Q: The target is a KaiB domain protein from Chloroflexota: MSKIVLQLYIAGHTPRAERAIGTLRRMIESELAGYECDLTIIDVLANPQQAEDQKILATPTLIKSSPPPYRRVIGDLSSVTDLLQVLNLPPKS

The starting design is an 82-residue minibinder: SPENELLREALGYIRYAVREFGRMVAEKRPGDDERIRVEFEGVRDALEVLIAEAKRAGNEKVVREATRLLEFIKRAYPASDQ

Predicted structure:
């Protein structure tokens, strides 16, 4: 049983950031309903050291930090199908 | 003040992001157009938010520096998709 740990890095709550957040929340409630998911939203302007330590350049940036493999998705995060493929999620069991 | 310290730290991070954007543009290879666009939009949005916050706080130094960085990335960003 794998817990999916996600961080979304944004730069302020802009319309682009809010769209990315909305897409992720819908994905978690629908396509990922069979998983236990933790999503943390991190504003790089409020957390600049963390953003620099994680080498966040583009925002929005989505990170799956657990379970392996580590994955990073950069951009507007508009395609749930593409997101699911890149995140390489474990089987639901 | 804590607000001014956070604004300075945010500016430091944004300088790092702008430096990396400039390198990405200078080292551009075929197929990089979409990545450069995404990075420009993200850094531009971050700079606009930082400028607004610095104006609200009365931090003229951060306003000036962030405005200069915004002008820099606008000049550096290729207009191939406009």
């Amino acid at each position: 049983m794998s817990k999916i740990v996600l961080q979304l890095y944004i730069a302020g709550h802009t319309p682009r950031a809010e769209r990315a957040i909305g897409t992720l929340r819908r994905m978690i409630e629908s396509e990922l309903a069979g998983y236990e998911c933790d999503l943390t939203i991190i504003d790089v302007l409020a957390n600049p050291q963390q953003a620099e330590d994680q080498k966040i350049l583009a925002t929005p940036t989505l990170i799956k930090s657990s379970p392996p493999p580590y994955r990073r998705v950069i951009g507007d995060l508009s395609s749930v199908t593409d997101l699911l493929q890149v995140l390489n999620l474990p089987p639901k069991s | 003040s804590p607000e001014n310290e956070l604004l300075r730290e945010a500016l430091g991070y944004i300088r790092y992001a702008v430096r990396e954007f400039g390198r990405m543009v200078a080292e551009k290879r075929p197929g990089d157009d979409e990545r450069i666009r995404v990075e420009f939009e993200g850094v531009r949005d971050a700079l606009e938010v930082l400028i607004a916050e610095a104006k609200r706080a009365g931090n003229e130094k951060v306003v000036r520096e962030a405005t200069r960085l915004l002008e820099f990335i606008k000049r550096a960003y290729p207009a191939s998709d406009q």

How does it sit on the target?

A: All structures and binding effects here are inferred by computation rather than observed. The binder uses two helices. On helix 1, L6 and E9 lie against target P48, A10 and I14 against target L45, and Y16 and E20 against target L57. Binder Y13 nestles among target V44, P48, A51, E52 and I56, hydrogen-bonding to the I56 backbone.

On helix 2, V38 meets target G75, E39 hydrogen-bonds to the backbone of target A58, D45 forms a salt bridge with target R16, and V49 covers target G12 and L45. This design is the first baseline, and each step edits whichever design is the baseline at the time.

Q: Would R35->F/D45->Q leave the binder binding the target any differently from the baseline?

A: Yes, far more weakly in the prediction, with no reliable bound arrangement. Binder R35 only grazes target I74, whereas D45 pairs with target R16. Losing that charge pairing is a plausible cause, though the new phenylalanine may contribute.

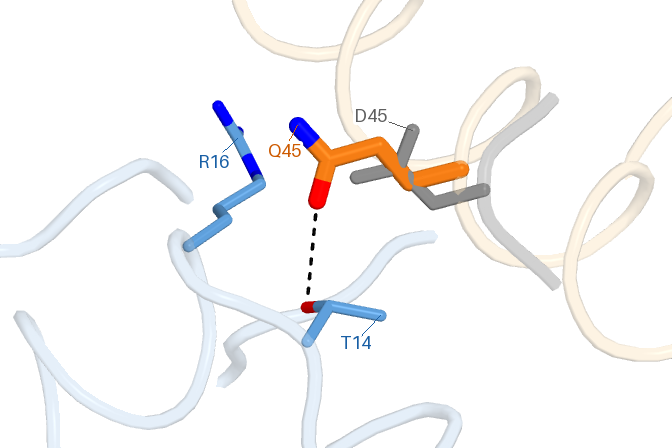
D45->Q near target T14 and R16, with the old side chain gray, the new one orange and target residues blue. Here and below, any dashes link polar atoms that lie close in one sampled model; the text counts only contacts that most of the models share.

Q: Is the E53->R variant a weaker or stronger partner for the target?

A: Stronger, it appears from the model. Binder E53, on helix 2, has no lasting contact, but arginine forms a salt bridge with target D43 and leans on target L45, as binder L50 now does too. A long, positive side chain seems to suit an acid beside a hydrophobic patch. The edit enters the baseline.

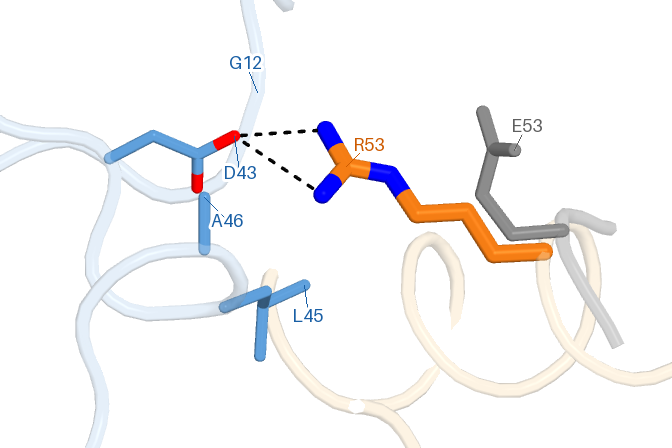
E53->R with target G12, D43, L45 and A46.

Q: How does E41->H/L50->H look for binding?

A: Unremarkable, with predicted binding about unchanged. On helix 2, E41 gives up a salt bridge with target R16 and L50 its packing against target L45, each histidine merely brushing the old partner. Neither contact seems essential, and the baseline stays.

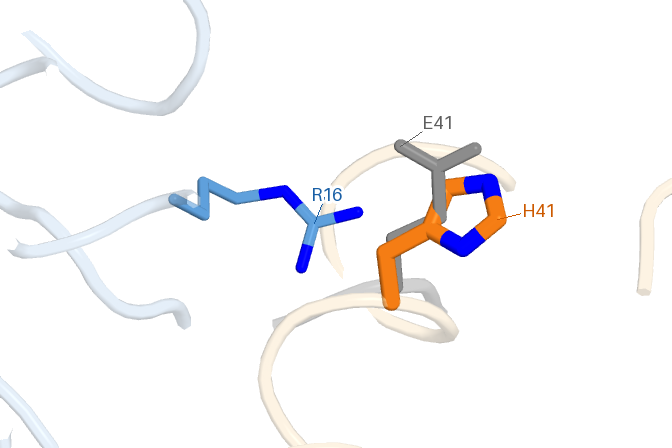
E41->H beside target R16.

Q: Is E20->I/V49->M likely to make the binder stickier toward the target?

A: No, it is predicted to be much less sticky. Binder position 20 still touches target L57, while position 49 keeps target L45 and shifts from target A11 to G12. Methionine may be too long to lie against this loop, but the contacts do not explain so large a drop, and either edit could be responsible.

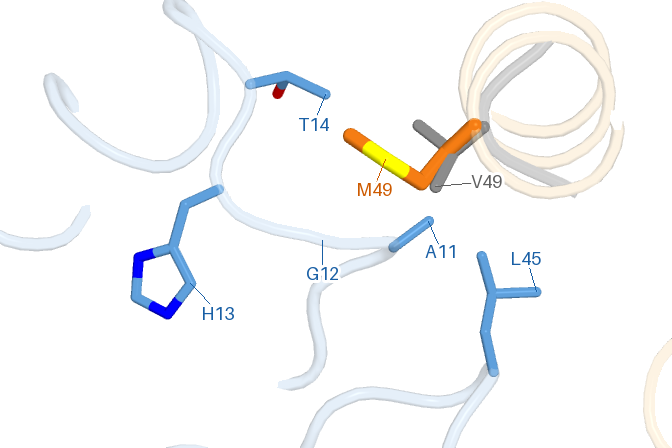
V49->M with target A11, G12, H13, T14 and L45.

Q: Consider L6->E. Does it raise, lower, or preserve binding to the target?

A: Lowers it, by prediction. Binder L6 rests on target A46 and P48, while glutamate only skims target L45 and A46. Binder E9 and L50 also lose their packing. A charged group is probably a poor cover for this nonpolar patch.

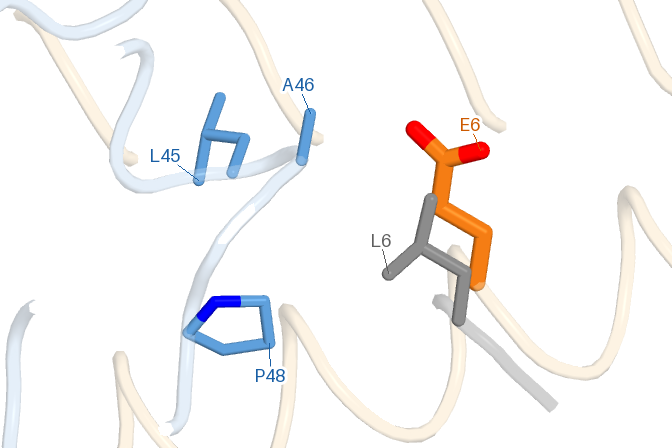
L6->E near target L45, A46 and P48.

Q: If Y16->W/D81->L were adopted, would it be worth keeping for binding purposes?

A: Yes, computed binding improves, and both edits join the baseline. Binder W16 keeps the tyrosine's contacts with target E52, K55 and L57 and adds I56, although binder Y13 loses its packing there. Binder position 81, in a loop, has no stable contact before or after. The broader ring is the likelier contributor, but this step does not isolate it.

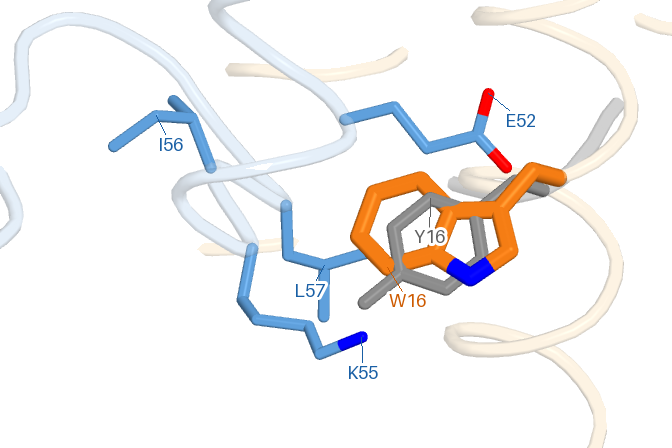
Y16->W among target E52, K55, I56 and L57.

Q: Would A10->L/R53->E leave the binder binding any differently from the baseline?

A: Yes, far more weakly as modelled, and no convincing complex emerges. Reverting binder R53 puts an acid back near target D43, undoing an earlier gain. Leucine may also crowd the spot where the small binder A10 meets target L45.

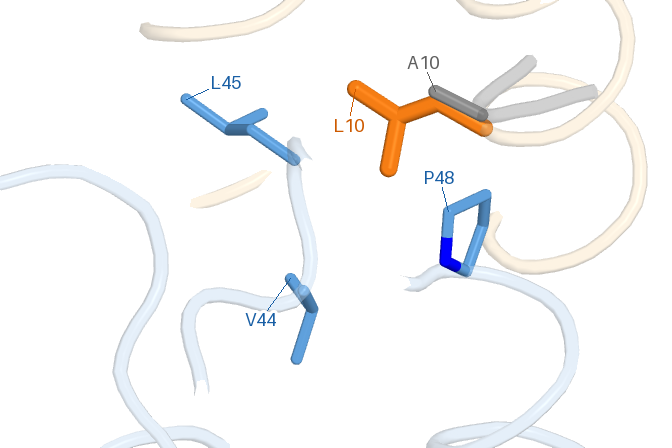
A10->L with target V44, L45 and P48.

Q: Is the E9->D variant a weaker or stronger partner?

A: Apparently neither, according to the prediction. In this baseline binder E9 hardly reaches target P48, and the same holds for aspartate. Shortening a peripheral side chain while keeping its charge seems to matter little, and the edit is not retained.

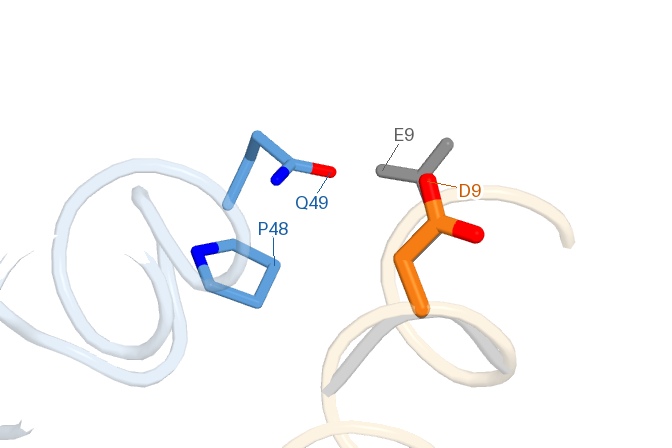
E9->D near target P48 and Q49.

Q: How does A17->G/E39->W look for binding?

A: Unremarkable, with computed binding much the same. Binder position 17, on helix 1, grazes target L57 either way. Binder W39 still lies against target L57 and A58 but lacks glutamate's hydrogen bond to the A58 backbone. Added nonpolar surface might offset that loss. The baseline stands.

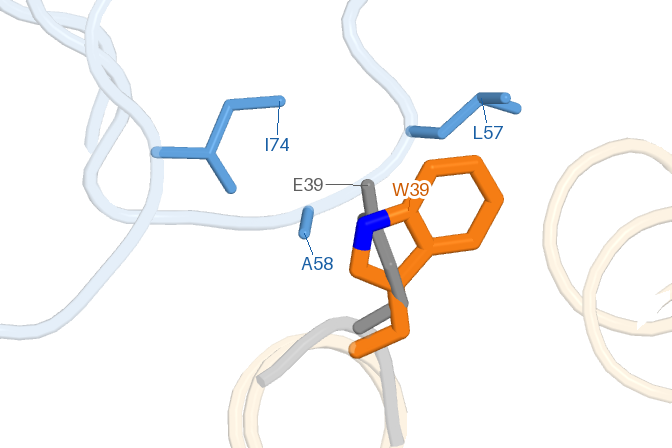
E39->W with target L57, A58 and I74.

Q: Is A10->I likely to make the binder stickier?

A: No, it is expected to be far less sticky. Isoleucine keeps target L45 and reaches P48, yet binder L6 loses target A46, binder I14 loses target L45, and binder R53 loses its salt bridge to target D43. The branched side chain probably acts as a wedge where alanine lets the helix sit close.

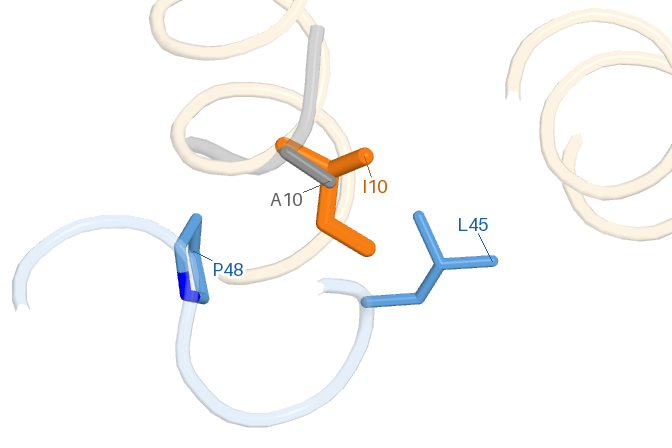
A10->I against target L45 and P48.

Q: Consider A17->E/E20->R. Does it raise, lower, or preserve binding?

A: Lowers it sharply in the model, which cannot place the binder with confidence. Both binder positions face target L57 in the baseline, A17 lightly and E20 more closely. A larger, charged residue at 17 may be hard to accommodate beside that leucine, but the arginine's share cannot be separated.

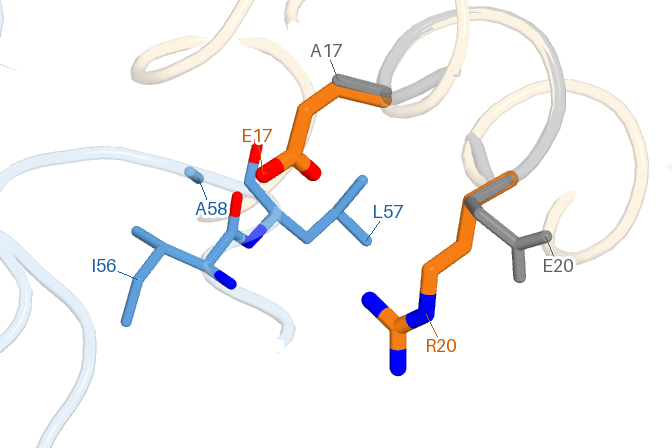
A17->E/E20->R laid onto the earlier design's pose, with target I56, L57 and A58.

Q: If Y13->M/V38->L were adopted, would it be worth keeping?

A: No, predicted binding declines with it. Binder M13 retains target V44, P48 and E52 but loses A51 and, having no hydroxyl, the hydrogen bond to the I56 backbone. Binder L38 keeps target I74 and adds G75. The lost contacts point toward the missing tyrosine, though the edits are only seen together.

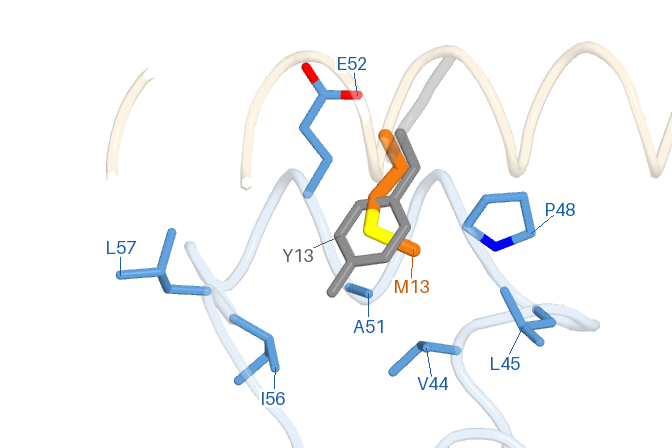
Y13->M amid target V44, P48, A51, E52 and I56.

Q: Would V38->A/G42->K make the binder bind any differently?

A: Yes, much more weakly by prediction, with no dependable docked structure. On helix 2, G42 lies just within reach of target R16, A58 and T59. Lysine would bring bulk and a positive charge near that arginine, while trimming binder V38 could remove its contact with target I74. Either might do the damage.

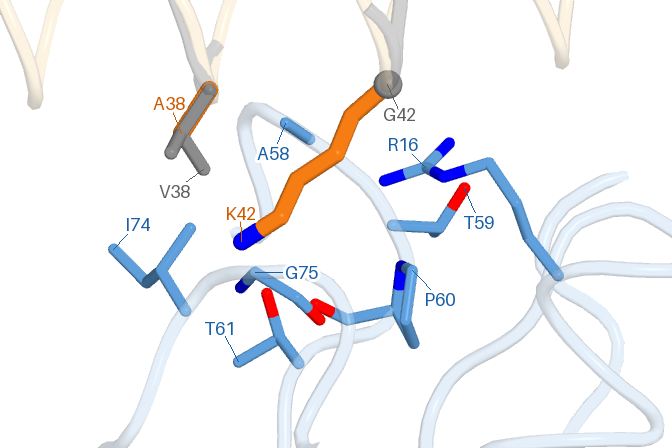
V38->A/G42->K laid onto the earlier design's pose, with target R16, A58, T59, I74 and G75.

Q: Is the E39->M/V43->Q variant a weaker or stronger partner?

A: Stronger, the model suggests, and it becomes the baseline. Binder M39 still packs against target L57 and A58, without the hydrogen bond to A58. One helical turn along, binder Q43 hydrogen-bonds to the backbone of target L57, a residue valine scarcely reaches. Binder Y13, A17 and V38 also gain packing against target I56, L57 and G75, respectively. The pair may divide the work, with methionine covering the loop's nonpolar side chains and glutamine satisfying its polar backbone.

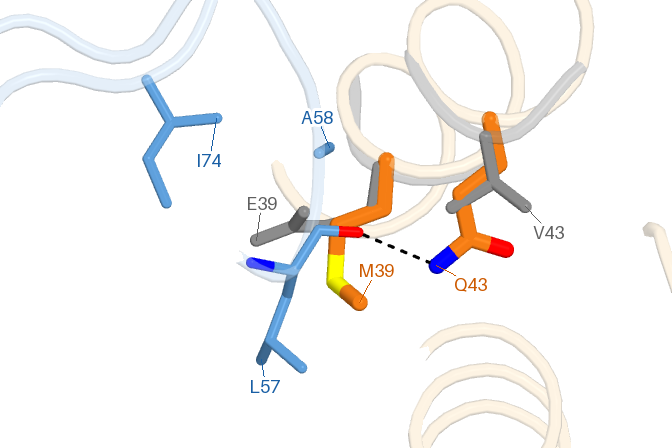
E39->M/V43->Q with target L57, A58 and I74.

Q: How does E20->D look for binding?

A: Unremarkable, as modelled binding hardly moves. The binder's shorter acid still rests against target L57, so glutamate's extra length seems unnecessary. The baseline keeps E20.

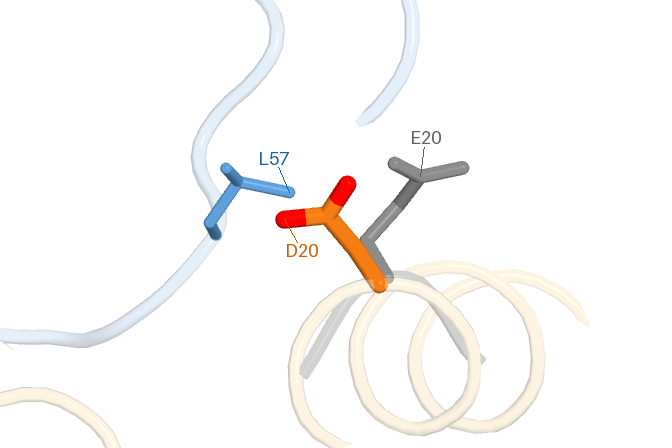
E20->D beside target L57.

Q: Is L6->Y/R53->V likely to make the binder stickier?

A: No, the prediction is less sticky. Binder Y6 keeps target A46 and trades P48 for L45, hydrogen-bonding to its backbone. Binder V53, however, loses both target D43 and L45, and binder L50 slips off L45 too. Those losses plausibly outweigh the new bond, although the tyrosine could carry its own cost.

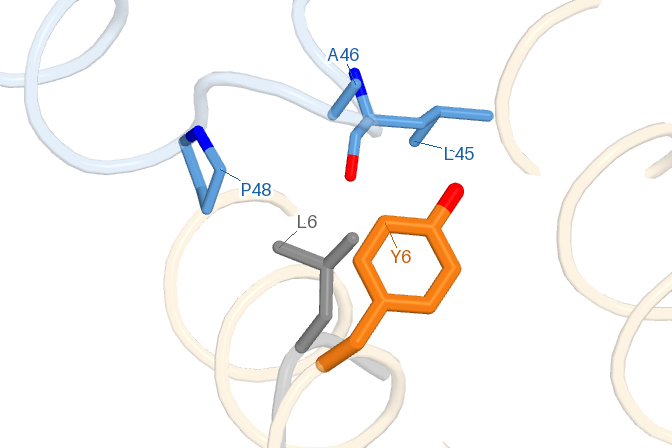
L6->Y near target L45, A46 and P48.

Q: Consider L50->W. Does it raise, lower, or preserve binding?

A: Lowers it, as computed. Tryptophan still touches target L45, but binder A10 and I14 lose that residue, with A10 shifting to target P48, and binder W16 loses target E52. The large ring on helix 2 seems to disturb how helix 1 sits.

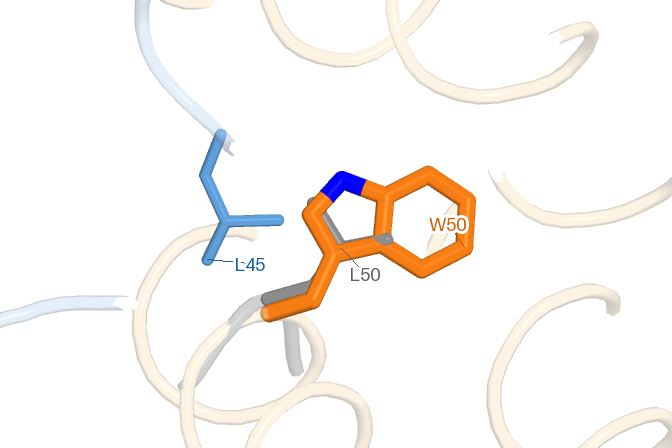
L50->W against target L45.

Q: If A46->V/R53->L were adopted, would it be worth keeping for binding purposes?

A: Not especially; predicted binding barely changes, and the baseline stays. Binder L53 loses the salt bridge to target D43 but, unlike valine there, keeps target L45. On the same helix, binder V46 packs against target A11, V44 and T59, where alanine makes only glancing contacts. That packing may compensate for the lost charge pair.

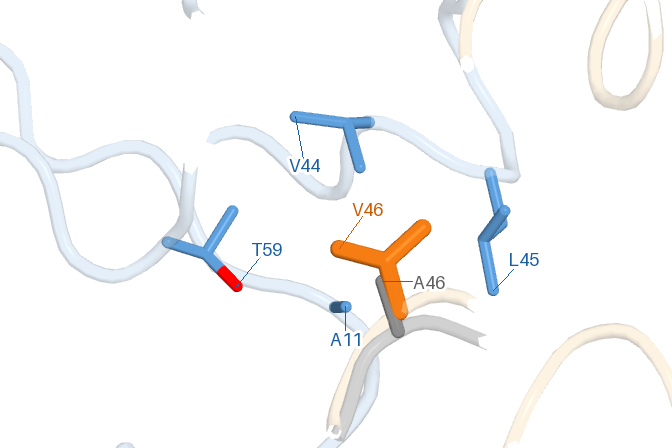
A46->V with target A11, V44, L45 and T59.

Q: Which design comes out best overall?

A: The one carrying Y16->W/E39->M/V43->Q/E53->R/D81->L. It is predicted to bind far better than the start, with a confidently modelled interface. Its sequence is: SPENELLREALGYIRWAVREFGRMVAEKRPGDDERIRVMFEGQRDALEVLIARAKRAGNEKVVREATRLLEFIKRAYPASLQ

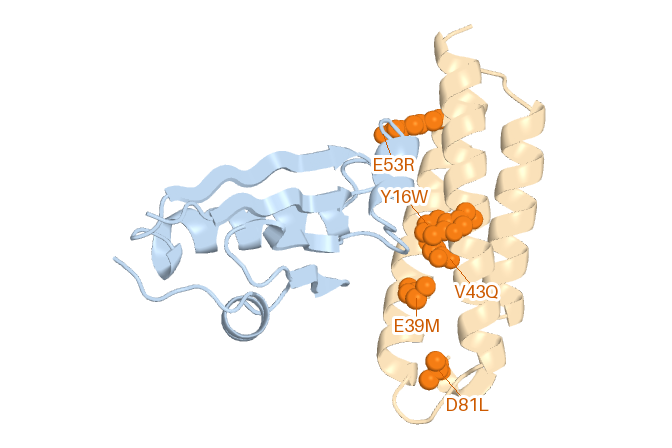
The whole final complex, with the target pale blue, the binder pale orange and side chains that differ from the start as orange spheres.

Q: What does this target want from a binder?

A: The predictions favor a close, largely nonpolar fit around target L45 and L57. Around L45, that means a small binder A10 and medium-sized I14, V49 and L50, with hydrophobic L6 on neighboring target A46 and P48. Binder position 53 does well with arginine, which reaches both target L45 and D43, though leucine is comparable when paired with binder V46.

Around target L57, they favor aromatic binder Y13 and W16 along with the M39 and Q43 pair, so that packing comes with hydrogen bonds to the target's backbone. An acid at binder position 45, facing target R16, also looks worth keeping.

They disfavor extra bulk at binder position 10, tryptophan at 50, and glutamate at 6 or 53. Paired edits also cast suspicion on a charge at 17, lysine at 42 and methionine at 49. A larger side chain seems to help only when it leaves the two helices seated against the target.